User: A leucine near the start of a helix, beside a stretch rich in arginine and lysine, marks this site on bacterial thymidylate synthase. What does a 63-residue minibinder need in order to sit there?

The target sequence is: MEPLKTYFTSERQKWRQWLSENFDKENEIWFVFPKKASGEKGLSYNDAVEEALCFGWIDSTVKNLDSLHKIQRFSPRRKGSAYSRANVERLIWLESQGLIHPKVRDSILVVISAPYEFPADILEAIRREKKAWENYEKFPEAYKRIRIAYIDGARKRPLEFQKRLENFIRKTKENKMIGYGGIDKYYEK

The starting binder is: MVDEFEFLLEQFQKSKTEESYIRLASFISKHSKETIKKLKDEVGYPGEHIDEFLDDMIDIVFN

Structure prediction before any mutation:
């Protein structure tokens, strides 16, 4: 008789308010994301994650609440847990906006100040394609970090790694950037 | 059809093995690009990691 604690809002400010009041008291909340078929407006995933990161929280498990709604668990990050590259880029932007809660800001400043080390084998593969390298060099640095980290994330799955790299090189030869789900908002910095 | 797609996607997310990747890619390759995009919307994952992954797979499979 104790269902999962859920929270729904389409307003970013209400989600931030909930986090500000609860981030150091609660151990989880299941945020409601309506599916397209519901016709409901919900908060975007990117906006929800941005606010959670401001309070040292992170998203994880996704479940179906019903046929029209997904729920996703948000909870405090474990001390010392690593950030994905996408979340580091989100944090860089959030810091520039002054949005990070003071309680977590000092640890976040350490994370966002660390340089990204591009894997040499990935860069060499791009360099073998002259047109790809010429276009790659002109892309924004944040874009390069995000996409190279995405390729590197599949390193333990050799077929997937190869396919991610090949697709990236093909798009780059065409002078096209890959964008998704609001992450492209960070490409210019 | 949507249930199988979601099951295969969940199996990949949980195991992160090359076998589960291949099974998902095989399923995607058996359908039109338009059908897979509709299934993606019907499953309705909120996370951009899953959207990026699926968009990448669509590009890979249908090129």
């Amino acid at each position: 008789m104790e269902p999962l604690k859920t929270y729904f809002t389409s307003e970013r400010q209400k989600w931030r308010q909930w986090l500000s009041e609860n981030f150091d008291k609660e151990n989880e909340i299941w945020f409601v994301f309506p599916k397209k078929a519901s016709g409901e407006k919900g908060l975007s995933y990117n906006d929800a994650v941005e606010e959670a990161l401001c309070f040292g929280w992170i998203d994880s498990t996704v479940k179906n609440l019903d046929s029209l709604h997904k729920i996703q668990r948000f909870s405090p990050r474990r001390k010392g847990s690593a950030y994905s590259r996408a979340n580091v880029e989100r944090l860089i932007w959030l810091e520039s906006q002054g949005l990070i809660h003071p309680k977590v800001r000092d640890s976040i400043l350490v994370v966002i100040s660390a340089p990204y080390e591009f894997p040499a084998d990935i860069l060499e593969a791009i360099r073998r394609e002259k047109k790809a390298w010429e276009n790659y060099e002109k892309f924004p640095e944040a874009y390069k970090r995000i996409r190279i980290a995405y390729i590197d994330g599949a390193r333990k799955r050799p077929l997937e790694f190869q396919k991610r790299l090949e697709n990236f090189i093909r798009k780059t030869k065409e002078n096209k950037m890959i964008g998704y789900g609001g992450i492209d908002k960070y490409y210019e910095k | 059809m949507v249930d199988e797609f979601e099951f295969l996607l969940e199996q990949f997310q949980k195991s992160k093995t090359e076998e589960s990747y291949i099974r998902l890619a095989s399923f995607i390759s058996k359908h039109s690009k338009e059908t897979i995009k509709k299934l993606k919307d019907e499953v309705g994952y909120p996370g951009e990691h899953i959207d990026e992954f699926l968009d990448d797979m669509i590009d890979i499979v249908f090129n």

Model: We can follow its mutations step by step, comparing each variant with the working design, the best so far. Every structure and outcome here is computed from models of the complex, and none is measured.

User: The binder's Glu18, in helix 2, rests against the target's Leu159 and hydrogen-bonds to its backbone. What does Glu18Met do?

Model: Predicted affinity falls sharply, and no reliable complex emerges. Methionine has similar reach but probably cannot replace the carboxylate's hydrogen bond.

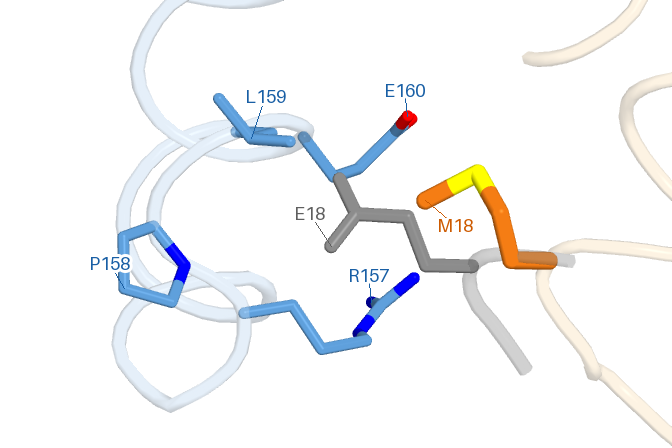
Glu18Met near target Leu159 and Glu160, with the old side chain gray, the new one orange and target residues blue. Dashes in these pictures mark polar contacts in a single prediction; the text follows the consensus of the predictions, so the two can differ.

User: What about Glu18Asp with Glu52Ala? Glu52, in helix 4, forms a salt bridge with target Arg147, lies against Tyr150 and hydrogen-bonds to Tyr180.

Model: The pair is predicted to bind better and becomes the working design. Asp18 contacts target Arg157 and Leu159 and hydrogen-bonds to the backbone of Leu159 and Glu160, despite the latter's like charge. Ala52 only grazes Gly179, and binder Phe12 leaves Arg157. Aspartate may cap the target helix more neatly, though neither mutation is tested alone.

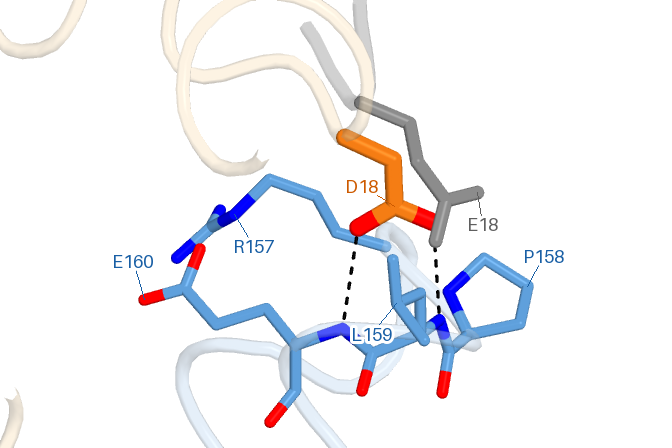
Glu18Asp beside target Arg157, Leu159 and Glu160.

User: Gly44, in a binder loop, brushes target Lys35 and Lys70. How does Gly44Asp fare?

Model: Computed binding goes down steeply. Asp44 reaches target Lys63 and hydrogen-bonds to Asn64, but binder Asp41 loses its salt bridge to Lys36. A side chain here may displace the loop.

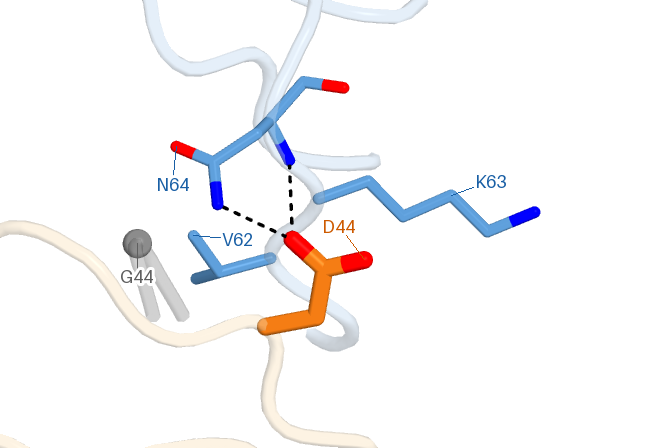
Gly44Asp with target Val62, Lys63 and Asn64, the old binder overlaid on the new pose.

User: Next is Lys16Leu with Glu48Lys. The binder's loop residue Lys16 grazes target Arg157, while Glu48, in helix 4, lies against target Tyr45 and Gly181.

Model: This variant is predicted to bind much worse. Leu16 has no lasting contact, and Lys48 hardly reaches Gly181. Charge reversal near target Arg90 is a plausible cause, but Leu16 may contribute.

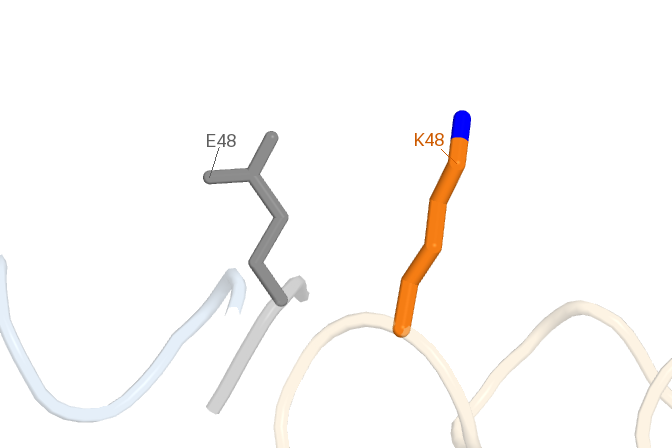
Glu48Lys, with the old binder overlaid on the new pose and no target residue close enough to draw.

User: Binder Asp56, in helix 4, forms a salt bridge with target Arg147. What happens with Asp56Gln?

Model: There is a large fall in predicted affinity, with no dependable pose. Glutamine is polar but neutral, which suggests the arginine needs a charged partner.

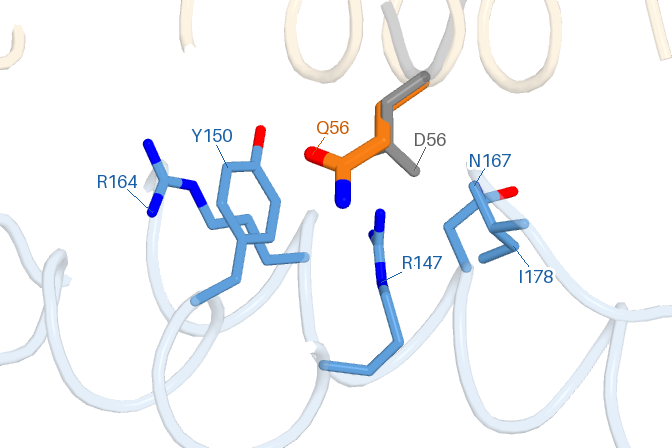
Asp56Gln on the earlier pose, near target Arg147, Tyr150 and Asn167.

User: And Asp18Ser with Tyr45Glu? Asp18 holds the target backbone, and the binder's own Tyr45, in the loop, leans on target Val62.

Model: Computed binding drops a long way, and the binder's placement becomes uncertain. Serine may be a poor substitute for a carboxylate, and glutamate a poor neighbor for valine.

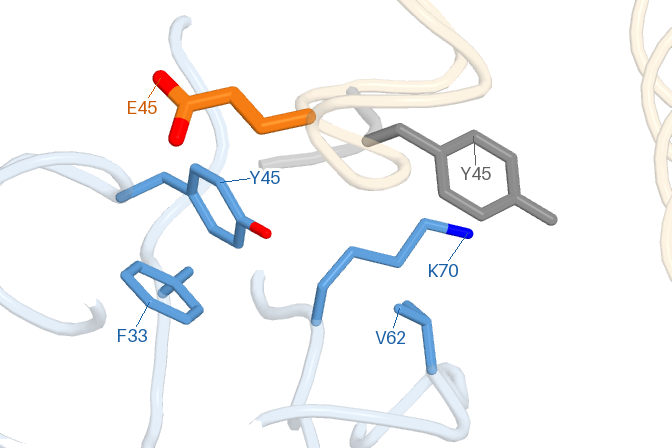
Binder Tyr45Glu on the earlier pose, near target Phe33, Tyr45, Val62 and Lys70.

User: Suppose Asp18Leu comes with Glu48Thr, replacing the acids at target Leu159 and Tyr45.

Model: Predicted affinity falls heavily, without a credible complex. Leucine's side chain cannot hydrogen-bond and threonine is short and uncharged, so either could be responsible.

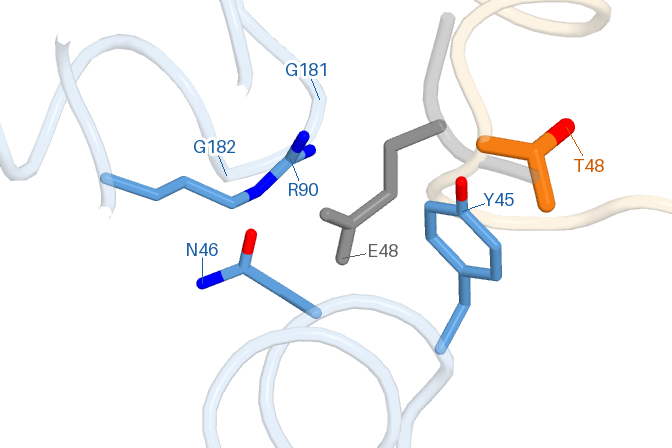
Glu48Thr on the earlier pose, near target Tyr45, Arg90 and Gly181.

User: Back in the loop, what of Gly44Glu with Pro46Tyr? The glycine skims target Lys35 and Lys70, and the proline nestles against target Phe33, Tyr45 and Lys70.

Model: Together they are predicted to bind far worse. Yet Glu44 forms a salt bridge with target Lys36, Tyr46 meets Phe33 and Lys35 and hydrogen-bonds to Pro34's backbone, and binder Asp59 gains a hydrogen bond to Asn167. These contacts don't explain the loss; the loop may need glycine's flexibility.

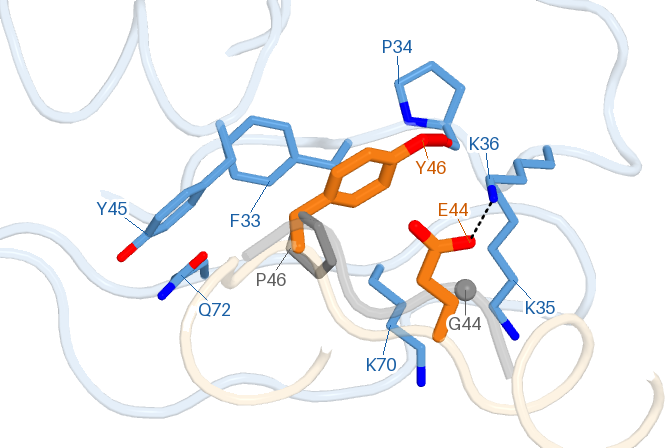
Gly44Glu and Pro46Tyr near target Phe33, Pro34, Lys35 and Lys36.

User: How does Asp18Arg do, where the aspartate bonds to the backbone of target Leu159 and Glu160?

Model: Computed binding goes down drastically, and no trustworthy pose remains. Exposed backbone NH groups at a helix's start favor hydrogen-bond acceptors, whereas arginine is a donor.

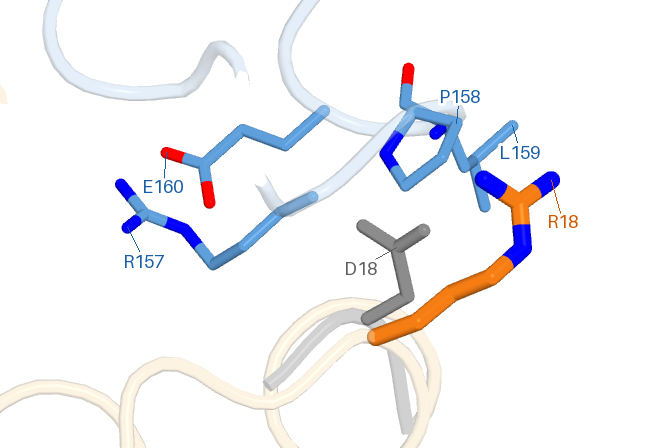
Asp18Arg on the earlier pose, beside target Arg157, Leu159 and Glu160.

User: Consider Tyr45Leu with Pro46Ile, where the old residues cover target Val62 and Phe33, respectively.

Model: Predicted affinity falls. Leu45 keeps no stable contact and Ile46 just brushes target Val62, so hydrophobicity alone seems insufficient without the right shape.

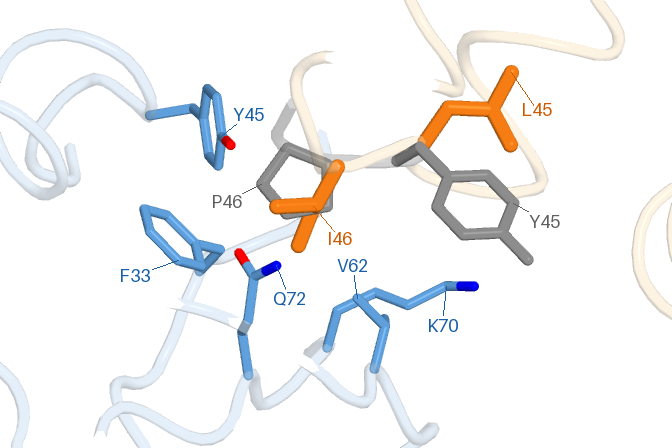
Binder Tyr45Leu and Pro46Ile near target Phe33, Val62 and Lys70.

User: What if Tyr45Leu is paired with Asp59Ala? Binder Asp59, in helix 4, has a salt bridge to target Lys171.

Model: That design is predicted to bind much worse. Leu45 only skims target Val62 and Lys70, and Ala59 grazes Asn167 and Arg170. Losing the salt bridge probably compounds the looser loop packing.

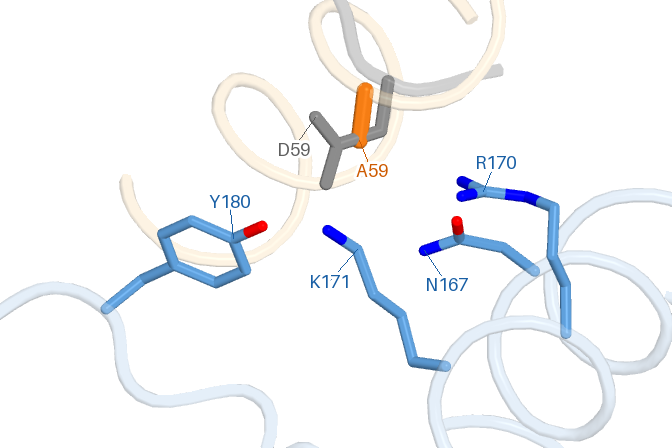
Asp59Ala near target Asn167, Arg170 and Lys171.

User: Now Gly47Asn with Asp56His. The loop glycine lightly touches target Tyr45, and Asp56 pairs with Arg147.

Model: Computed binding goes far down, with no convincing placement. Histidine, like glutamine, removes the negative charge facing Arg147, though Asn47 might also strain the loop.

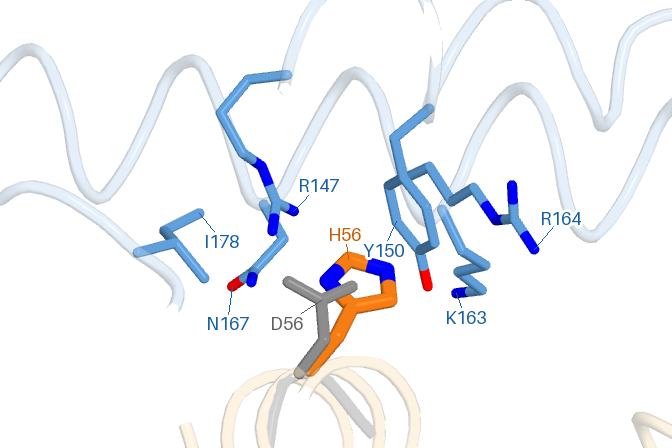
Asp56His on the earlier pose, near target Arg147, Tyr150 and Asn167.

User: What does Asp18Val do to the contact with target Leu159 and its backbone?

Model: Predicted affinity falls steeply, and the pose is unresolved. Valine is close to aspartate in size, so the missing carboxylate is the likelier problem.

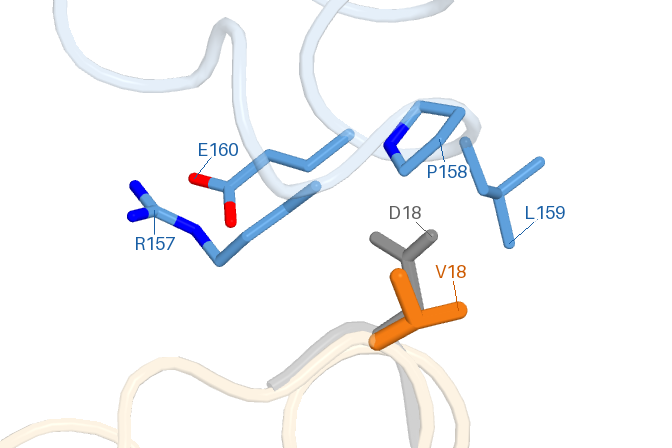
Asp18Val on the earlier pose, beside target Leu159 and Glu160.

User: In helix 4, Asp51 has no persistent target contact, and Phe53 grazes target Tyr150, Glu160 and Arg164. What about Asp51Phe with Phe53Val?

Model: Computed binding goes up, and both mutations enter the working design. Phe51 settles against target Gly181, while Val53 keeps the same light contacts. Glycine leaves backbone exposed for a flat ring to cover, which may help, although the mutations' shares cannot be separated.

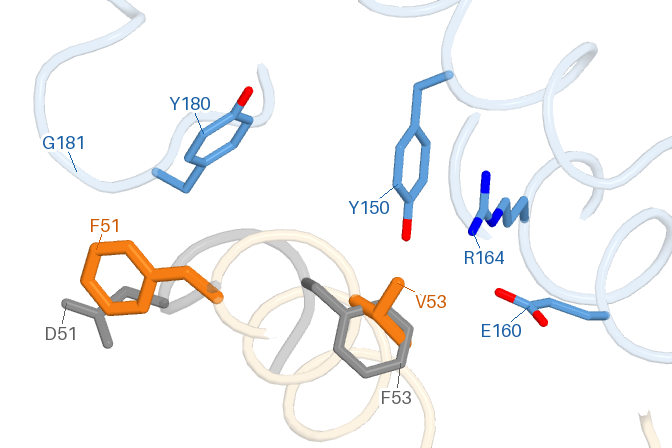
Asp51Phe and Phe53Val with target Tyr150, Arg164, Tyr180 and Gly181.

User: And Asp18Lys, replacing the acid that bonds to the target backbone near Glu160?

Model: It is predicted to bind far worse and yields no reliable pose. Any attraction to Glu160 apparently cannot make up for the lost backbone hydrogen bonds.

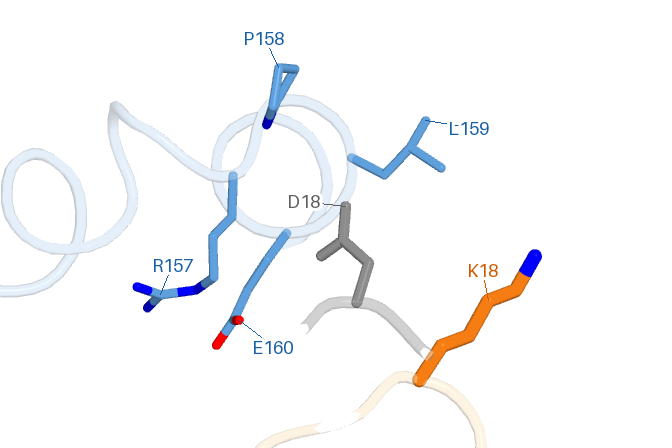
Asp18Lys on the earlier pose, beside target Arg157, Leu159 and Glu160.

User: Take Lys16Glu with Pro46Trp. The lysine brushes target Arg157, and the proline now only skims Val62.

Model: Predicted affinity is about unchanged, so the working design stays. Glu16 lies against target Arg157, Trp46 grazes Val62 and Lys70, and binder Phe12 loses contact with Glu160. Both positions may be tolerant, or the effects may cancel.

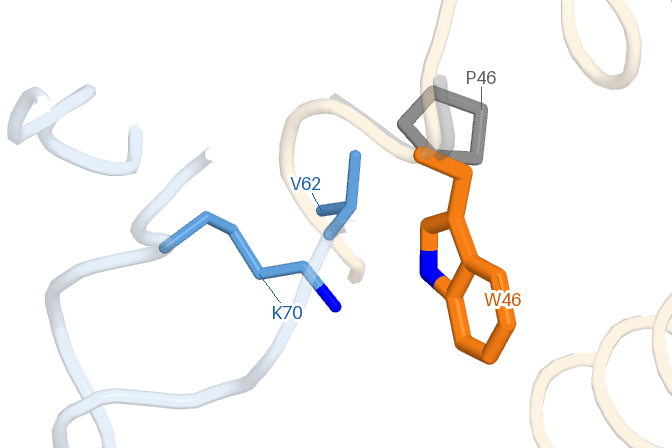
Pro46Trp near target Val62 and Lys70.

User: What about Lys16Phe with Glu48Tyr? Lys16 grazes Arg157, while Glu48 now hydrogen-bonds to target Tyr45 and Tyr180 and forms a salt bridge with Arg90.

Model: Computed binding goes down. Phe16 stays marginal, and Tyr48 rests on target Tyr45 and Ala86 without those polar links. The packing seems not to repay their loss, though Phe16 could share the blame.

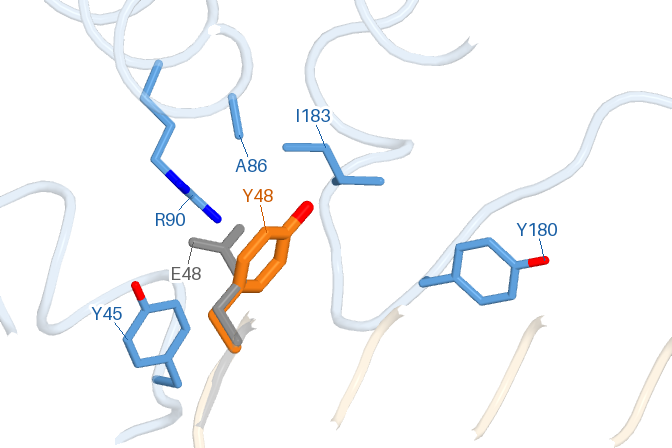
Glu48Tyr near target Tyr45, Ala86, Arg90 and Tyr180.

User: Binder His49, in helix 4, lightly touches target Arg157 and Arg164. How does His49Glu fare?

Model: Predicted affinity rises, and the mutation is kept. Glu49 forms a salt bridge with target Arg157, the likely source of the gain.

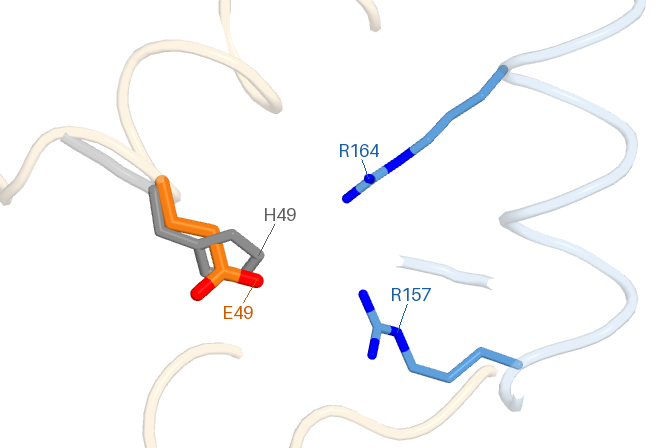
His49Glu with target Arg157 and Arg164.

User: Which design is best overall?

Model: The one carrying Glu18Asp, His49Glu, Asp51Phe, Glu52Ala and Phe53Val. It is predicted to bind far better than the start, with a confidently modelled interface.

Its sequence is: MVDEFEFLLEQFQKSKTDESYIRLASFISKHSKETIKKLKDEVGYPGEEIFAVLDDMIDIVFN

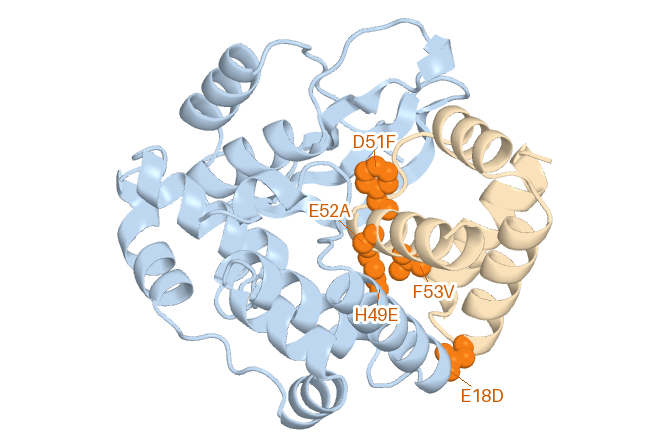
The final complex, with the target pale blue, the binder pale orange and the mutated side chains as orange spheres.

User: So what does this target want?

Model: The predictions favor well-placed acids on the binder. Position 18 needs a carboxylate, aspartate in the best design, against the backbone of target Leu159 and Glu160. Along helix 4, Glu48 pairs with target Arg90, Glu49 with Arg157, Asp56 with Arg147, and Asp59 with Arg170 and Lys171. The evidence is cleanest at 18, 49 and 56, which were mutated alone.

Packing accompanies these charges: binder Phe51 on target Gly181, Ala52 against Tyr150 and Tyr180, and binder Tyr45 on target Phe33 and Val62. The models argue against neutral or positive replacements for the key acids, and against swapping binder Tyr45 for leucine or glutamate. Nor is added negative charge always favored: both variants with an acid replacing Gly44 are predicted to bind much worse.